The target was a DUF961 domain-containing protein from Eubacteriales.

Target sequence: MSKLVGFRRFTSKKNGKDYCVAEVVTPFNQRELNAGAVGSKTEQVFMPENQYDLLKTSDIGKELQFDYELSGGRAYLVNVTVK

Starting antibody Fv, numbered sequentially along each chain: VH: EVQLVESGGGLVQPGGSLRLSCAASGFTSSDSLTNWVRQAPGKGLEWVGEIAIYGPDETTHYAESVKGRFTISRDDSKNSLYLQMNSLKTEDTAVYYCARLYFIYDSSSGRKRRQFPWGQGTTVTVSS VL: DIVMTQTPLSLSVTPGQPASISCKSSQSLLWSNGKTYLNWVLQKPGQSPQRLIYEASKRYSGVPDRFSGSGSGTDFTLKISRVEAEDVGVYYCMQSGKQYTFGQGTKLEIK

The two are predicted to dock like this:
């Protein structure tokens, strides 16, 4: 359960391409809590290219749902839903 | 619909080099898995290598038969991936395909759809 | 590497009759996420390979429903309920849970 706290578009100096990144806050899982984690962690999530226009200012504070597919042992973010 | 077009094949002597391209139309490659697969004359399909792209980041893996000789790279300004082939051997003679796994959101069904196009192939011949 | 073994390597079928192709993997293709990373690919004469089946039994969009995949673990089957002339070509099973590996191919011909 990740809460949206910001998002931005930027151009990567590495490859010259535009990206959209969501800034989210996610609760620590039980293993992390048992290891002494307190509060919540912050994460950056690169939005799918076809969803760069999904997030609006009114979505700040809303929960995001991330849909992943697995292939070759890697997780691919394929869809983001604003709840 | 994404189309993949391979190019850059040709005749080259053993020990030579060649760079193949995999160009995608109508799609930028920000998140995808692309595989190079080859087929020697009269033979089956053989995996050559992969590039997995996640935003600005990427990872590559190679078949043991080509590791150290082949390198996969990206040029997002041209919406293209490359297979640089060095120290070519006669056993590298094949048709080379790129095949890309990606997903699209299908608004008509409300579900993501798996896509796995293959290009038409480009022929590499390594002979004296 | 995961070894993929197809049988038969060649199959000759009368039009309208069923065909069945077997594929065995050297280790399970069921991953901890509950998905089975077994695929089927068809290469028609003179053409590049094209996708047919993913996750052992799911058809890609545009694939006729006479094609069906089944199996689990290490044993998989592709069936064509009624073979048509356009179905000729070489069928490959392919695992995608790791770096791709292919079966040897099964050549389907019309007799």
């Amino acid at each position: 359960m990740s809460k949206l706290v910001g998002f931005r578009r930027f151009t990567s100096k590495k490859n010259g391409k535009d990206y959209c990144v969501a800034e989210v806050v996610t609760p620590f899982n039980q293993r992390e809590l048992n290891a002494g984690a307190v509060g919540s962690k912050t994460e950056q999530v690169f939005m799918p290219e076809n969803q760069y226009d999904l997030l609006k200012t009114s979505d700040i504070g809303k929960e995001l749902q991330f849909d992943y597919e697995l292939s070759g042992g890697r997780a691919y973010l394929v869809n983001v839903t604003v709840k | 619909e994404v189309q993949l077009v391979e190019s850059g094949g040709g005749l080259v002597q053993p020990g030579g080099s060649l760079r193949l391209s995999c160009a995608a139309s109508g799609f930028t490659s920000s998140d995808s898995l692309t595989n190079w697969v080859r087929q020697a004359p009269g033979k089956g399909l053989e995996w050559v290598g992969e590039i997995a792209i996640y935003g600005p980041d990427e990872t590559t893996h190679y078949a043991e038969s080509v590791k150290g000789r082949f390198t996969i790279s990206r040029d997002d300004s041209k919406n293209s991936l490359y297979l640089q082939m060095n120290s070519l051997k006669t056993e590298d003679t094949a048709v080379y395909y790129c095949a890309r796994l990606y997903f699209i959101y299908d608004s008509s069904s409300g579900r993501k759809r798996r896509q796995f196009p293959w290009g038409q192939g480009t022929t590499v011949t390594v002979s004296s | 590497d995961i070894v993929m073994t197809q049988t038969p390597l060649s199959l000759s079928v009368t039009p309208g009759q069923p065909a069945s192709i077997s594929c065995k993997s050297s280790q399970s293709l069921l991953w901890s996420n509950g998905k089975t990373y077994l695929n089927w690919v068809l290469q028609k004469p003179g053409q590049s390979p094209q996708r047919l089946i993913y996750e052992a039994s799911k058809r890609y969009s545009g694939v006729p429903d006479r094609f069906s995949g089944s199996g689990s673990g290490t044993d998989f089957t592709l069936k064509i309920s009624r073979v048509e002339a356009e179905d000729v070509g070489v069928y490959y099973c392919m695992q995608s849970g790791k770096q791709y590996t292919f079966g040897q191919g099964t050549k389907l011909e019309i007799k």

Every complex here was modelled, and every outcome is a prediction drawn from those models, not a measurement.

We began with H:S30G, in CDR-H1, and it ranked lower than the start. (H: and L: mark the binder's heavy and light chains; bare residue names belong to the target.) The serine had rested against E49, in a target loop, and with glycine the model found no reliable placement for the binder. Losing that contact or loosening the CDR may have been responsible. The start remained the parent, our name for the best design so far.

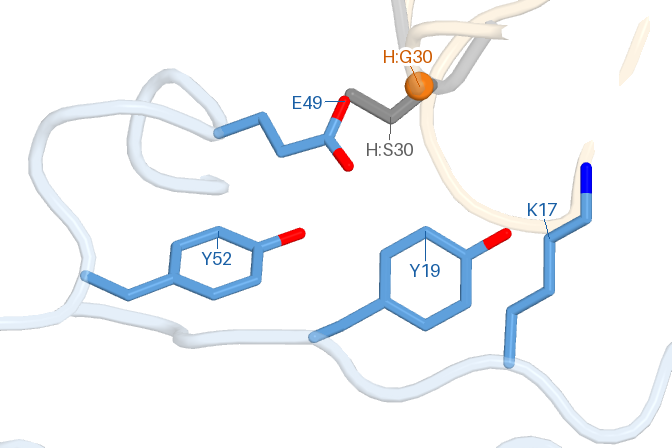
H:S30G near target K17, Y19, E49 and Y52, with the old side chain in gray, the new one in orange and the target's residues in blue. In every panel, a dashed line is a polar contact in that particular model; the discussion ignores those that don't recur across predictions.

L:Y37L, in CDR-L1, scored about level with the parent and was not kept. The tyrosine had lain against L70 and hydrogen-bonded to its backbone. Leucine preserved the nonpolar contact but gave up the bond, which suggests that covering L70 mattered more here than the hydroxyl did.

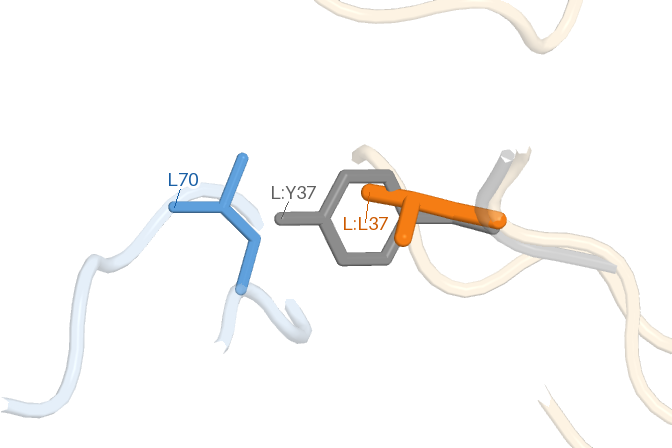
L:Y37L beside target L70, with the old binder laid onto the new pose.

In CDR-H2, H:P56M left predicted binding about where it was, so the parent stood. Proline had sat against Y19 and F46, with a backbone hydrogen bond to K14. Methionine lost that bond, kept the aromatic neighbours and reached F10 too. Elsewhere, H:S29 and H:S30 gained hydrogen bonds to E49, while H:F103 left E69, L:S96 lost its bond to G72, and H:R74 approached the similarly charged K17. Gains and losses may have cancelled.

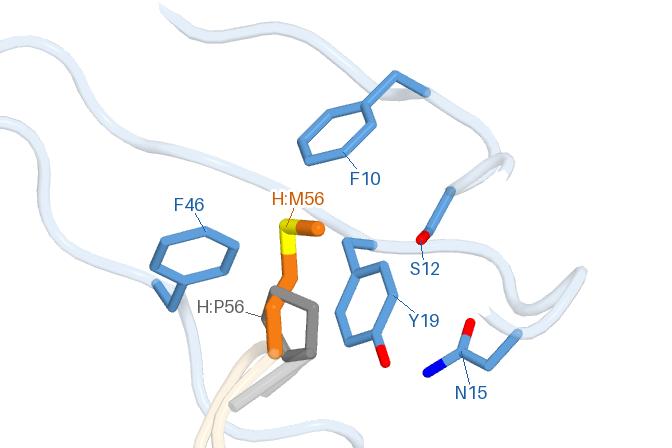
H:P56M among target F10, S12, N15, Y19 and F46.

The CDR-H3 swap H:K112D was predicted to weaken binding and was dropped. Lysine had formed a salt bridge with E69 and leaned on V78; with aspartate, the modelled complex became uncertain. Putting a short, negative side chain near the acidic D67 and E69 plausibly turned attraction into repulsion.

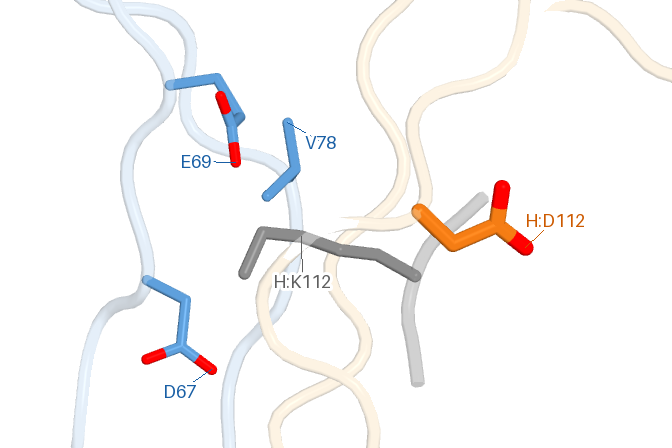
H:K112D near target D67, E69 and V78, with the variant laid onto the parent's pose.

H:P56Q ranked alongside the parent and did not replace it. Glutamine still met Y19 and F46, though the backbone bond to K14 disappeared. Among other shifts, H:K112 traded its contact with V78 for a salt bridge to D67. The aromatic patch apparently accepted even a polar side chain, perhaps through its methylene groups.

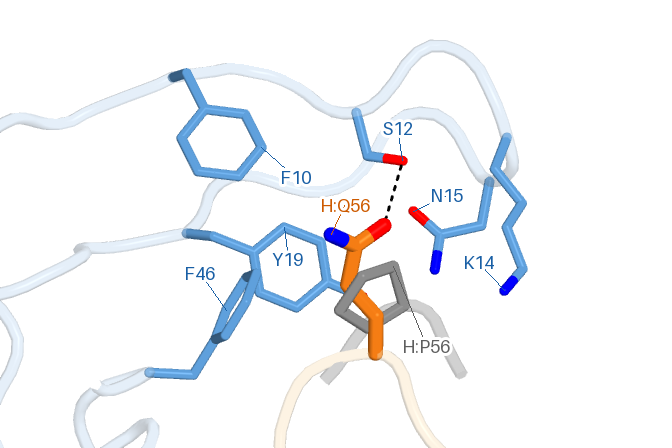
H:P56Q among target F10, S12, K14, N15, Y19 and F46.

With H:Q115F, in CDR-H3, the design was less likely to bind, by the model, and the parent stayed. The glutamine had made no lasting contact with the target, yet the variant could not be placed with confidence. The contacts do not explain this result.

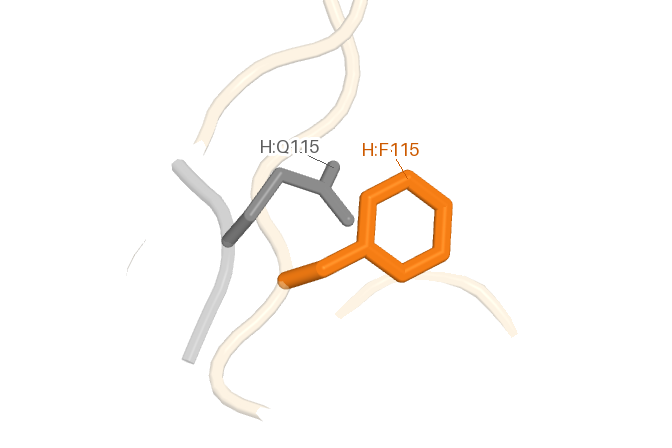
H:Q115F, with the variant laid onto the parent's pose and no target residue close enough to be drawn.

Next came L:G97F + L:K98G, in CDR-L3, which ranked higher and became the parent. L:G97 had only grazed G72 and G73, whereas the phenylalanine settled against L70. Position L:98 stayed in light contact with that glycine turn. Nearby, L:W31 picked up Y68 and A75, and in the heavy framework H:D76 slipped off K17. Fuller burial of the nonpolar surface around L70 is a reasonable explanation, but neither swap was tested alone.

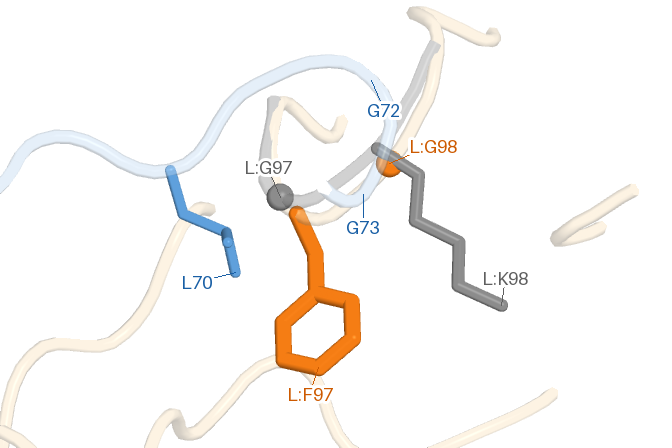
L:G97F + L:K98G beside target L70, G72 and G73, with the old binder laid onto the new pose.

H:S30H + L:W31Y + L:F97M scored below this new parent and was set aside. Before the swaps, H:S30 had hydrogen-bonded to E49, L:W31 had covered Y68, L70 and A75, and L:F97 had pressed on L70. Afterwards no dependable binding arrangement emerged. Shrinking the aromatic cover could have hurt, as could disturbing the bond to E49; this variant cannot separate the two.

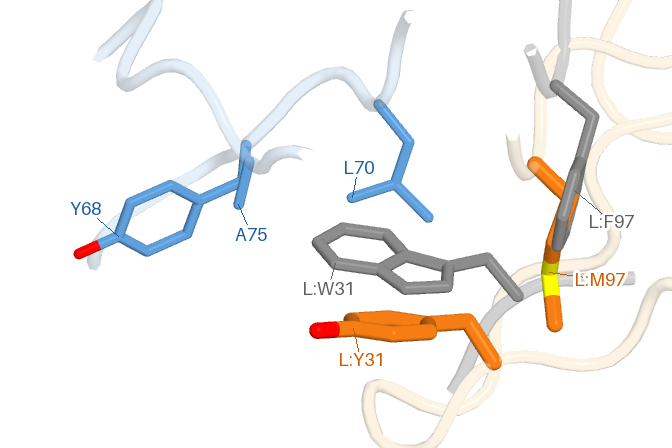
L:W31Y + L:F97M beside target Y68, L70 and A75.

H:Y54H, in CDR-H2, made no real difference to the ranking and was not carried forward. The tyrosine had no consistent partner in this parent, and histidine merely brushed R74. A salt bridge appeared between H:E58 and K14, and H:D76 returned to K17, without evident benefit.

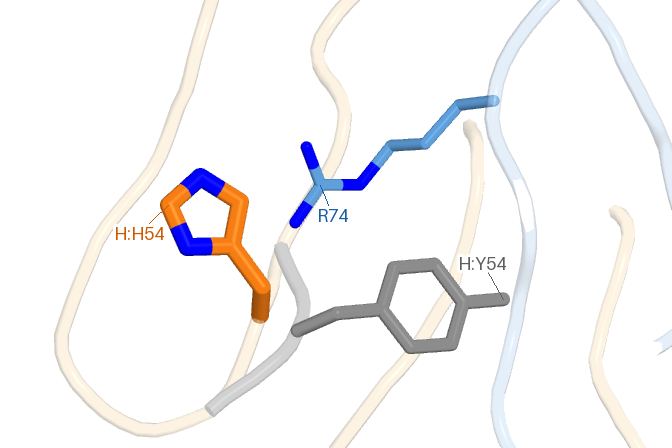
H:Y54H near target R74, with the old binder laid onto the new pose.

The model judged H:D31N, in CDR-H1, about as likely to bind as the parent, which stayed in place. Aspartate had held no regular contact, and its neutral counterpart only skimmed F46 and Y76. H:S29 gained a backbone hydrogen bond to E49, H:S30 met Y19, and H:E50 paired with R74. Added contacts, then, did not necessarily lift a design's rank.

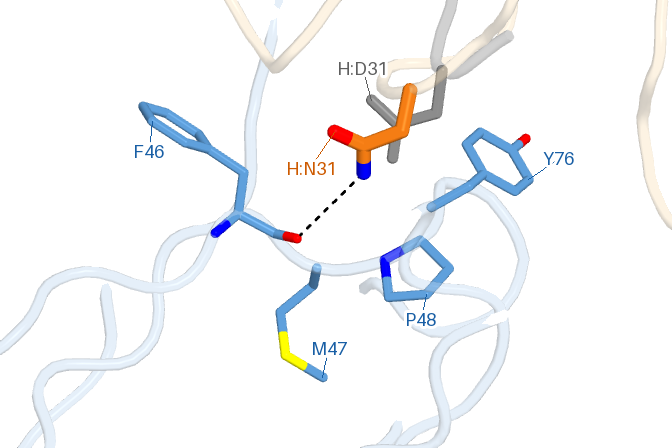
H:D31N near target F46, M47, P48 and Y76, with the old binder laid onto the new pose.

L:S96T, in CDR-L3, ranked far higher and became the parent. Serine had been in only glancing contact with L70 and S71. With threonine, the backbone hydrogen-bonded to the backbone of G72, a link present in the start but missing from the outgoing parent. The heavy chain adjusted too: H:A52 met Y76, and the framework residue H:H61 lay against R74 and hydrogen-bonded to it, while H:L33 left S71 and H:K112 stopped leaning on V78. Threonine's branched side chain restricts the backbone, so it may have steadied CDR-L3 against the glycine turn and seated both chains better.

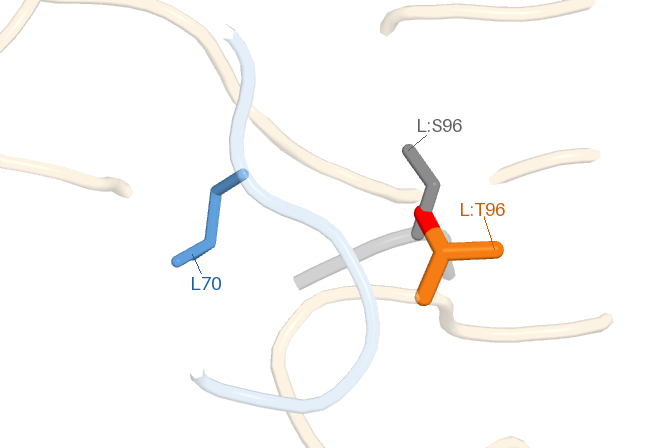
L:S96T beside target L70.

H:K112Y was predicted to weaken binding, and the parent was retained. By now the lysine had different partners, hydrogen-bonding to N50 and the backbone of V78 while resting on N79. Tyrosine kept only the contact with N79, and elsewhere H:S29 lost its bond to E49. In this setting the ring seemed to offer too little in return for lysine's polar contacts.

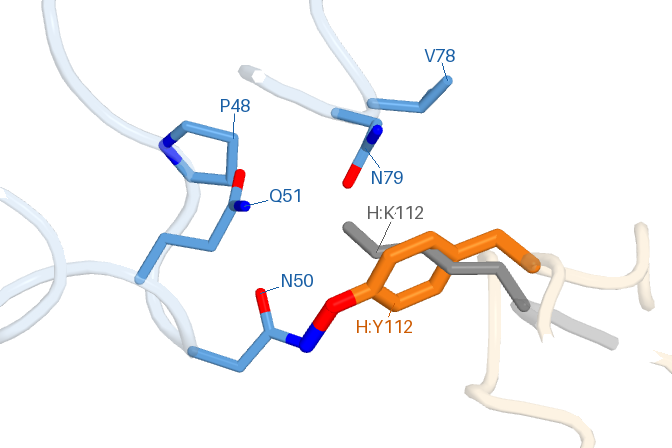
H:K112Y among target P48, N50, Q51, V78 and N79.

The pair H:K112Y + L:K58N also scored below the parent and was dropped. This time the tyrosine lay against N50 and N79 and hydrogen-bonded to N50, but the bond to the V78 backbone was again missing. Position L:58, in CDR-L2, had no stable target contact before or after. H:Y54 moved from Y76 to F46 and L77, a rearrangement that evidently did not compensate.

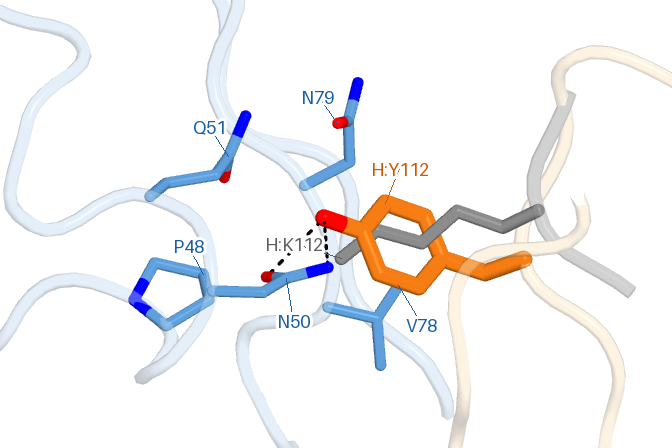
H:K112Y in the paired variant, with target P48, N50, Q51, V78 and N79.

H:F103M, in CDR-H3, ranked lower and was not kept. Phenylalanine had spanned E69 and V78; methionine reached only V78, and H:K112 lost its hydrogen bond to N50. A broad, rigid ring probably bridged these two strand residues better than a thin, flexible chain could.

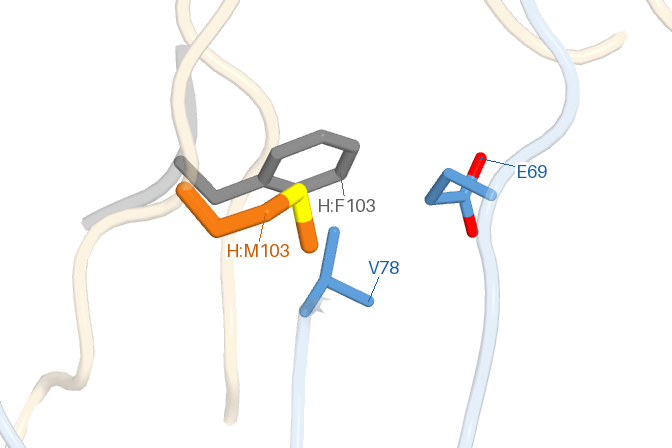
H:F103M beside target E69 and V78.

H:Y54F was predicted to strengthen binding and gave us a new parent. Position H:54 had come to lie on Y76 since the histidine variant, and phenylalanine lay there just as tyrosine had. Nothing changed elsewhere, so the contacts leave the gain unexplained. One possibility is that the hydroxyl had been costly to bury without a hydrogen-bonding partner.

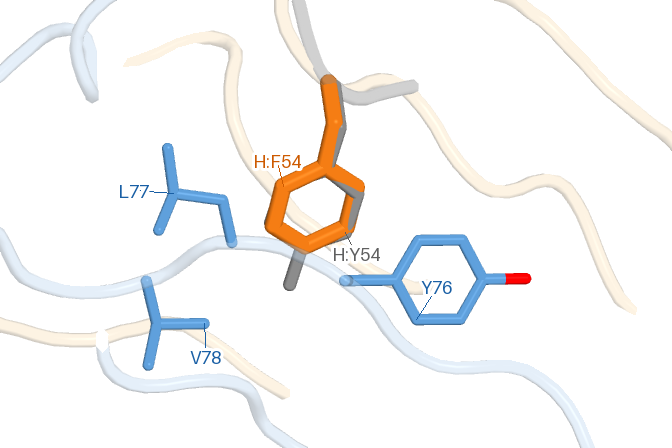
H:Y54F beside target Y76, L77 and V78.

H:F103H + H:Y105L + L:F97V scored far below the parent and was discarded. H:F103 had covered E69 and V78 and made a backbone hydrogen bond to N50, but histidine held on to none of them. Position H:105 exchanged a faint contact with N50 for one with N79. Valine at L:97 still met L70 but lacked the backbone bond to G73 seen with phenylalanine. The losses spread: H:K112 let go of V78 and N79, and H:R114 lost its salt bridge to E69. CDR-H3 seems to have largely disengaged, though no single swap can be blamed.

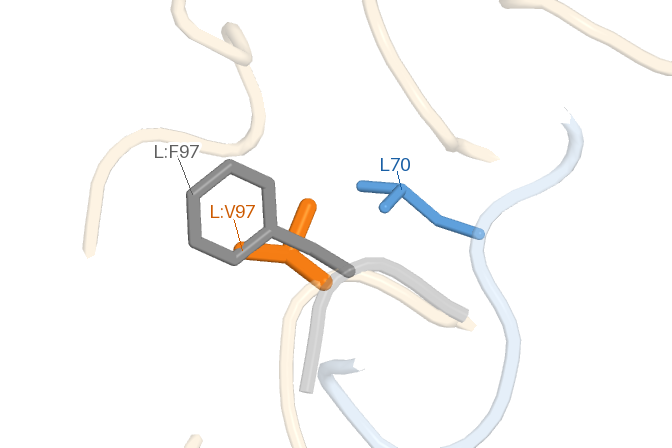
L:F97V beside target L70, with the old binder laid onto the new pose.

H:P56I came out about even with the parent, which was kept. Isoleucine rested on Y19 and F46 as proline had. Together with the methionine and glutamine variants, this suggested a tolerant position, where quite different side chains could cover the same rings.

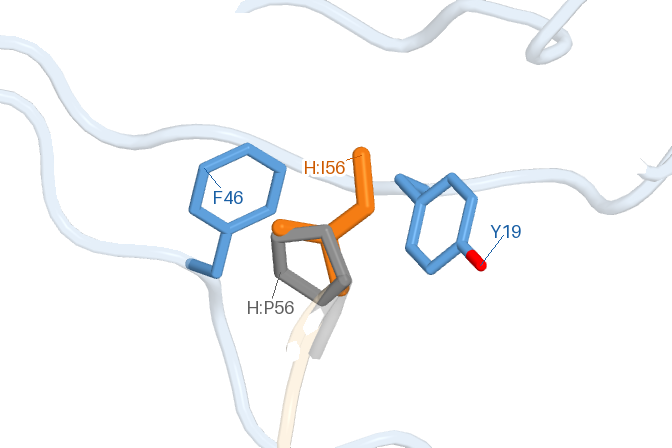
H:P56I beside target Y19 and F46.

H:L33I + H:Y105R + H:K112Y ranked higher and was adopted. In CDR-H1, isoleucine kept leucine's contact with Y76 and gave up S71. Arginine at H:105 hydrogen-bonded to N79, where tyrosine had only brushed N50. At H:112, lysine had bonded to the V78 backbone and touched N79; tyrosine now stretched across D67, E69, V78 and N79 and hydrogen-bonded to E69. L:W31 also gained contact with E69. Recall that H:K112Y had ranked lower in two earlier variants. Replacing the ring at H:105 may have let it settle differently, but H:L33I came along too and the parent now carried H:Y54F, so the credit belongs to the combination.

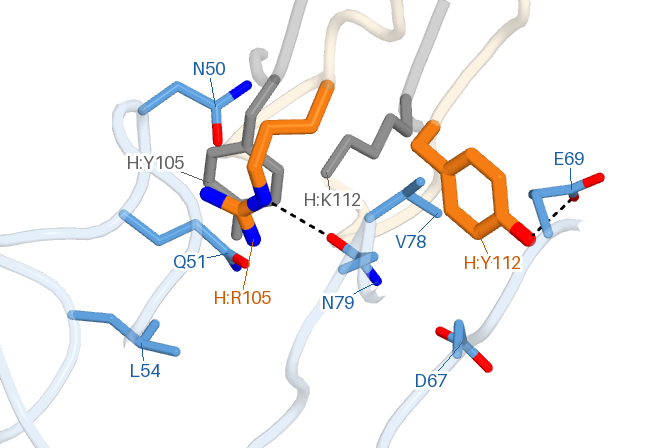
H:K112Y + H:Y105R among target N50, Q51, L54, D67, E69, V78 and N79.

That variant was the best of the series. It ranked far higher than the start, had a confidently predicted interface, and carried H:L33I + H:Y54F + H:Y105R + H:K112Y + L:S96T + L:G97F + L:K98G.

Final sequence: VH: EVQLVESGGGLVQPGGSLRLSCAASGFTSSDSITNWVRQAPGKGLEWVGEIAIFGPDETTHYAESVKGRFTISRDDSKNSLYLQMNSLKTEDTAVYYCARLYFIRDSSSGRYRRQFPWGQGTTVTVSS VL: DIVMTQTPLSLSVTPGQPASISCKSSQSLLWSNGKTYLNWVLQKPGQSPQRLIYEASKRYSGVPDRFSGSGSGTDFTLKISRVEAEDVGVYYCMQTFGQYTFGQGTKLEIK

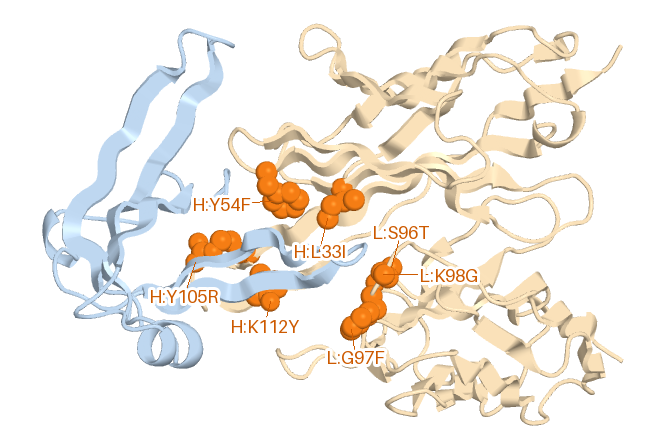
The whole final complex, with the target in pale blue, the binder in pale orange and the side chains that differ from the start as orange spheres.

So what did this target want from a binder? On the light chain, the predictions favored aromatic cover around L70, supplied by L:W31 and L:F97, and backbone hydrogen bonds from CDR-L3 to the turn at G72 and G73. Threonine at L:96 gave the clearest gain from a single swap. On the heavy chain, they favored nonpolar side chains against Y76, with phenylalanine preferred to tyrosine at H:54, and a phenylalanine at H:103 across E69 and V78.

Polar partners surrounded those patches in the final model. H:R114 and L:K35 formed salt bridges with E69, the serines at H:29 and H:30 bonded to E49, and H:E50 and H:H61 held R74. At H:112, lysine was preferred until tyrosine arrived together with H:R105 and H:I33, so those residues are best treated as a set. H:56 accepted every replacement tried, and L:37 and H:31 each tolerated the one swap tested.

The predictions argued against an acid at H:112, glycine at H:30, phenylalanine at H:115 and giving up the phenyl ring at H:103. Variants that trimmed the rings at L:31 or L:97 also ranked lower, although those swaps were only ever tested alongside others.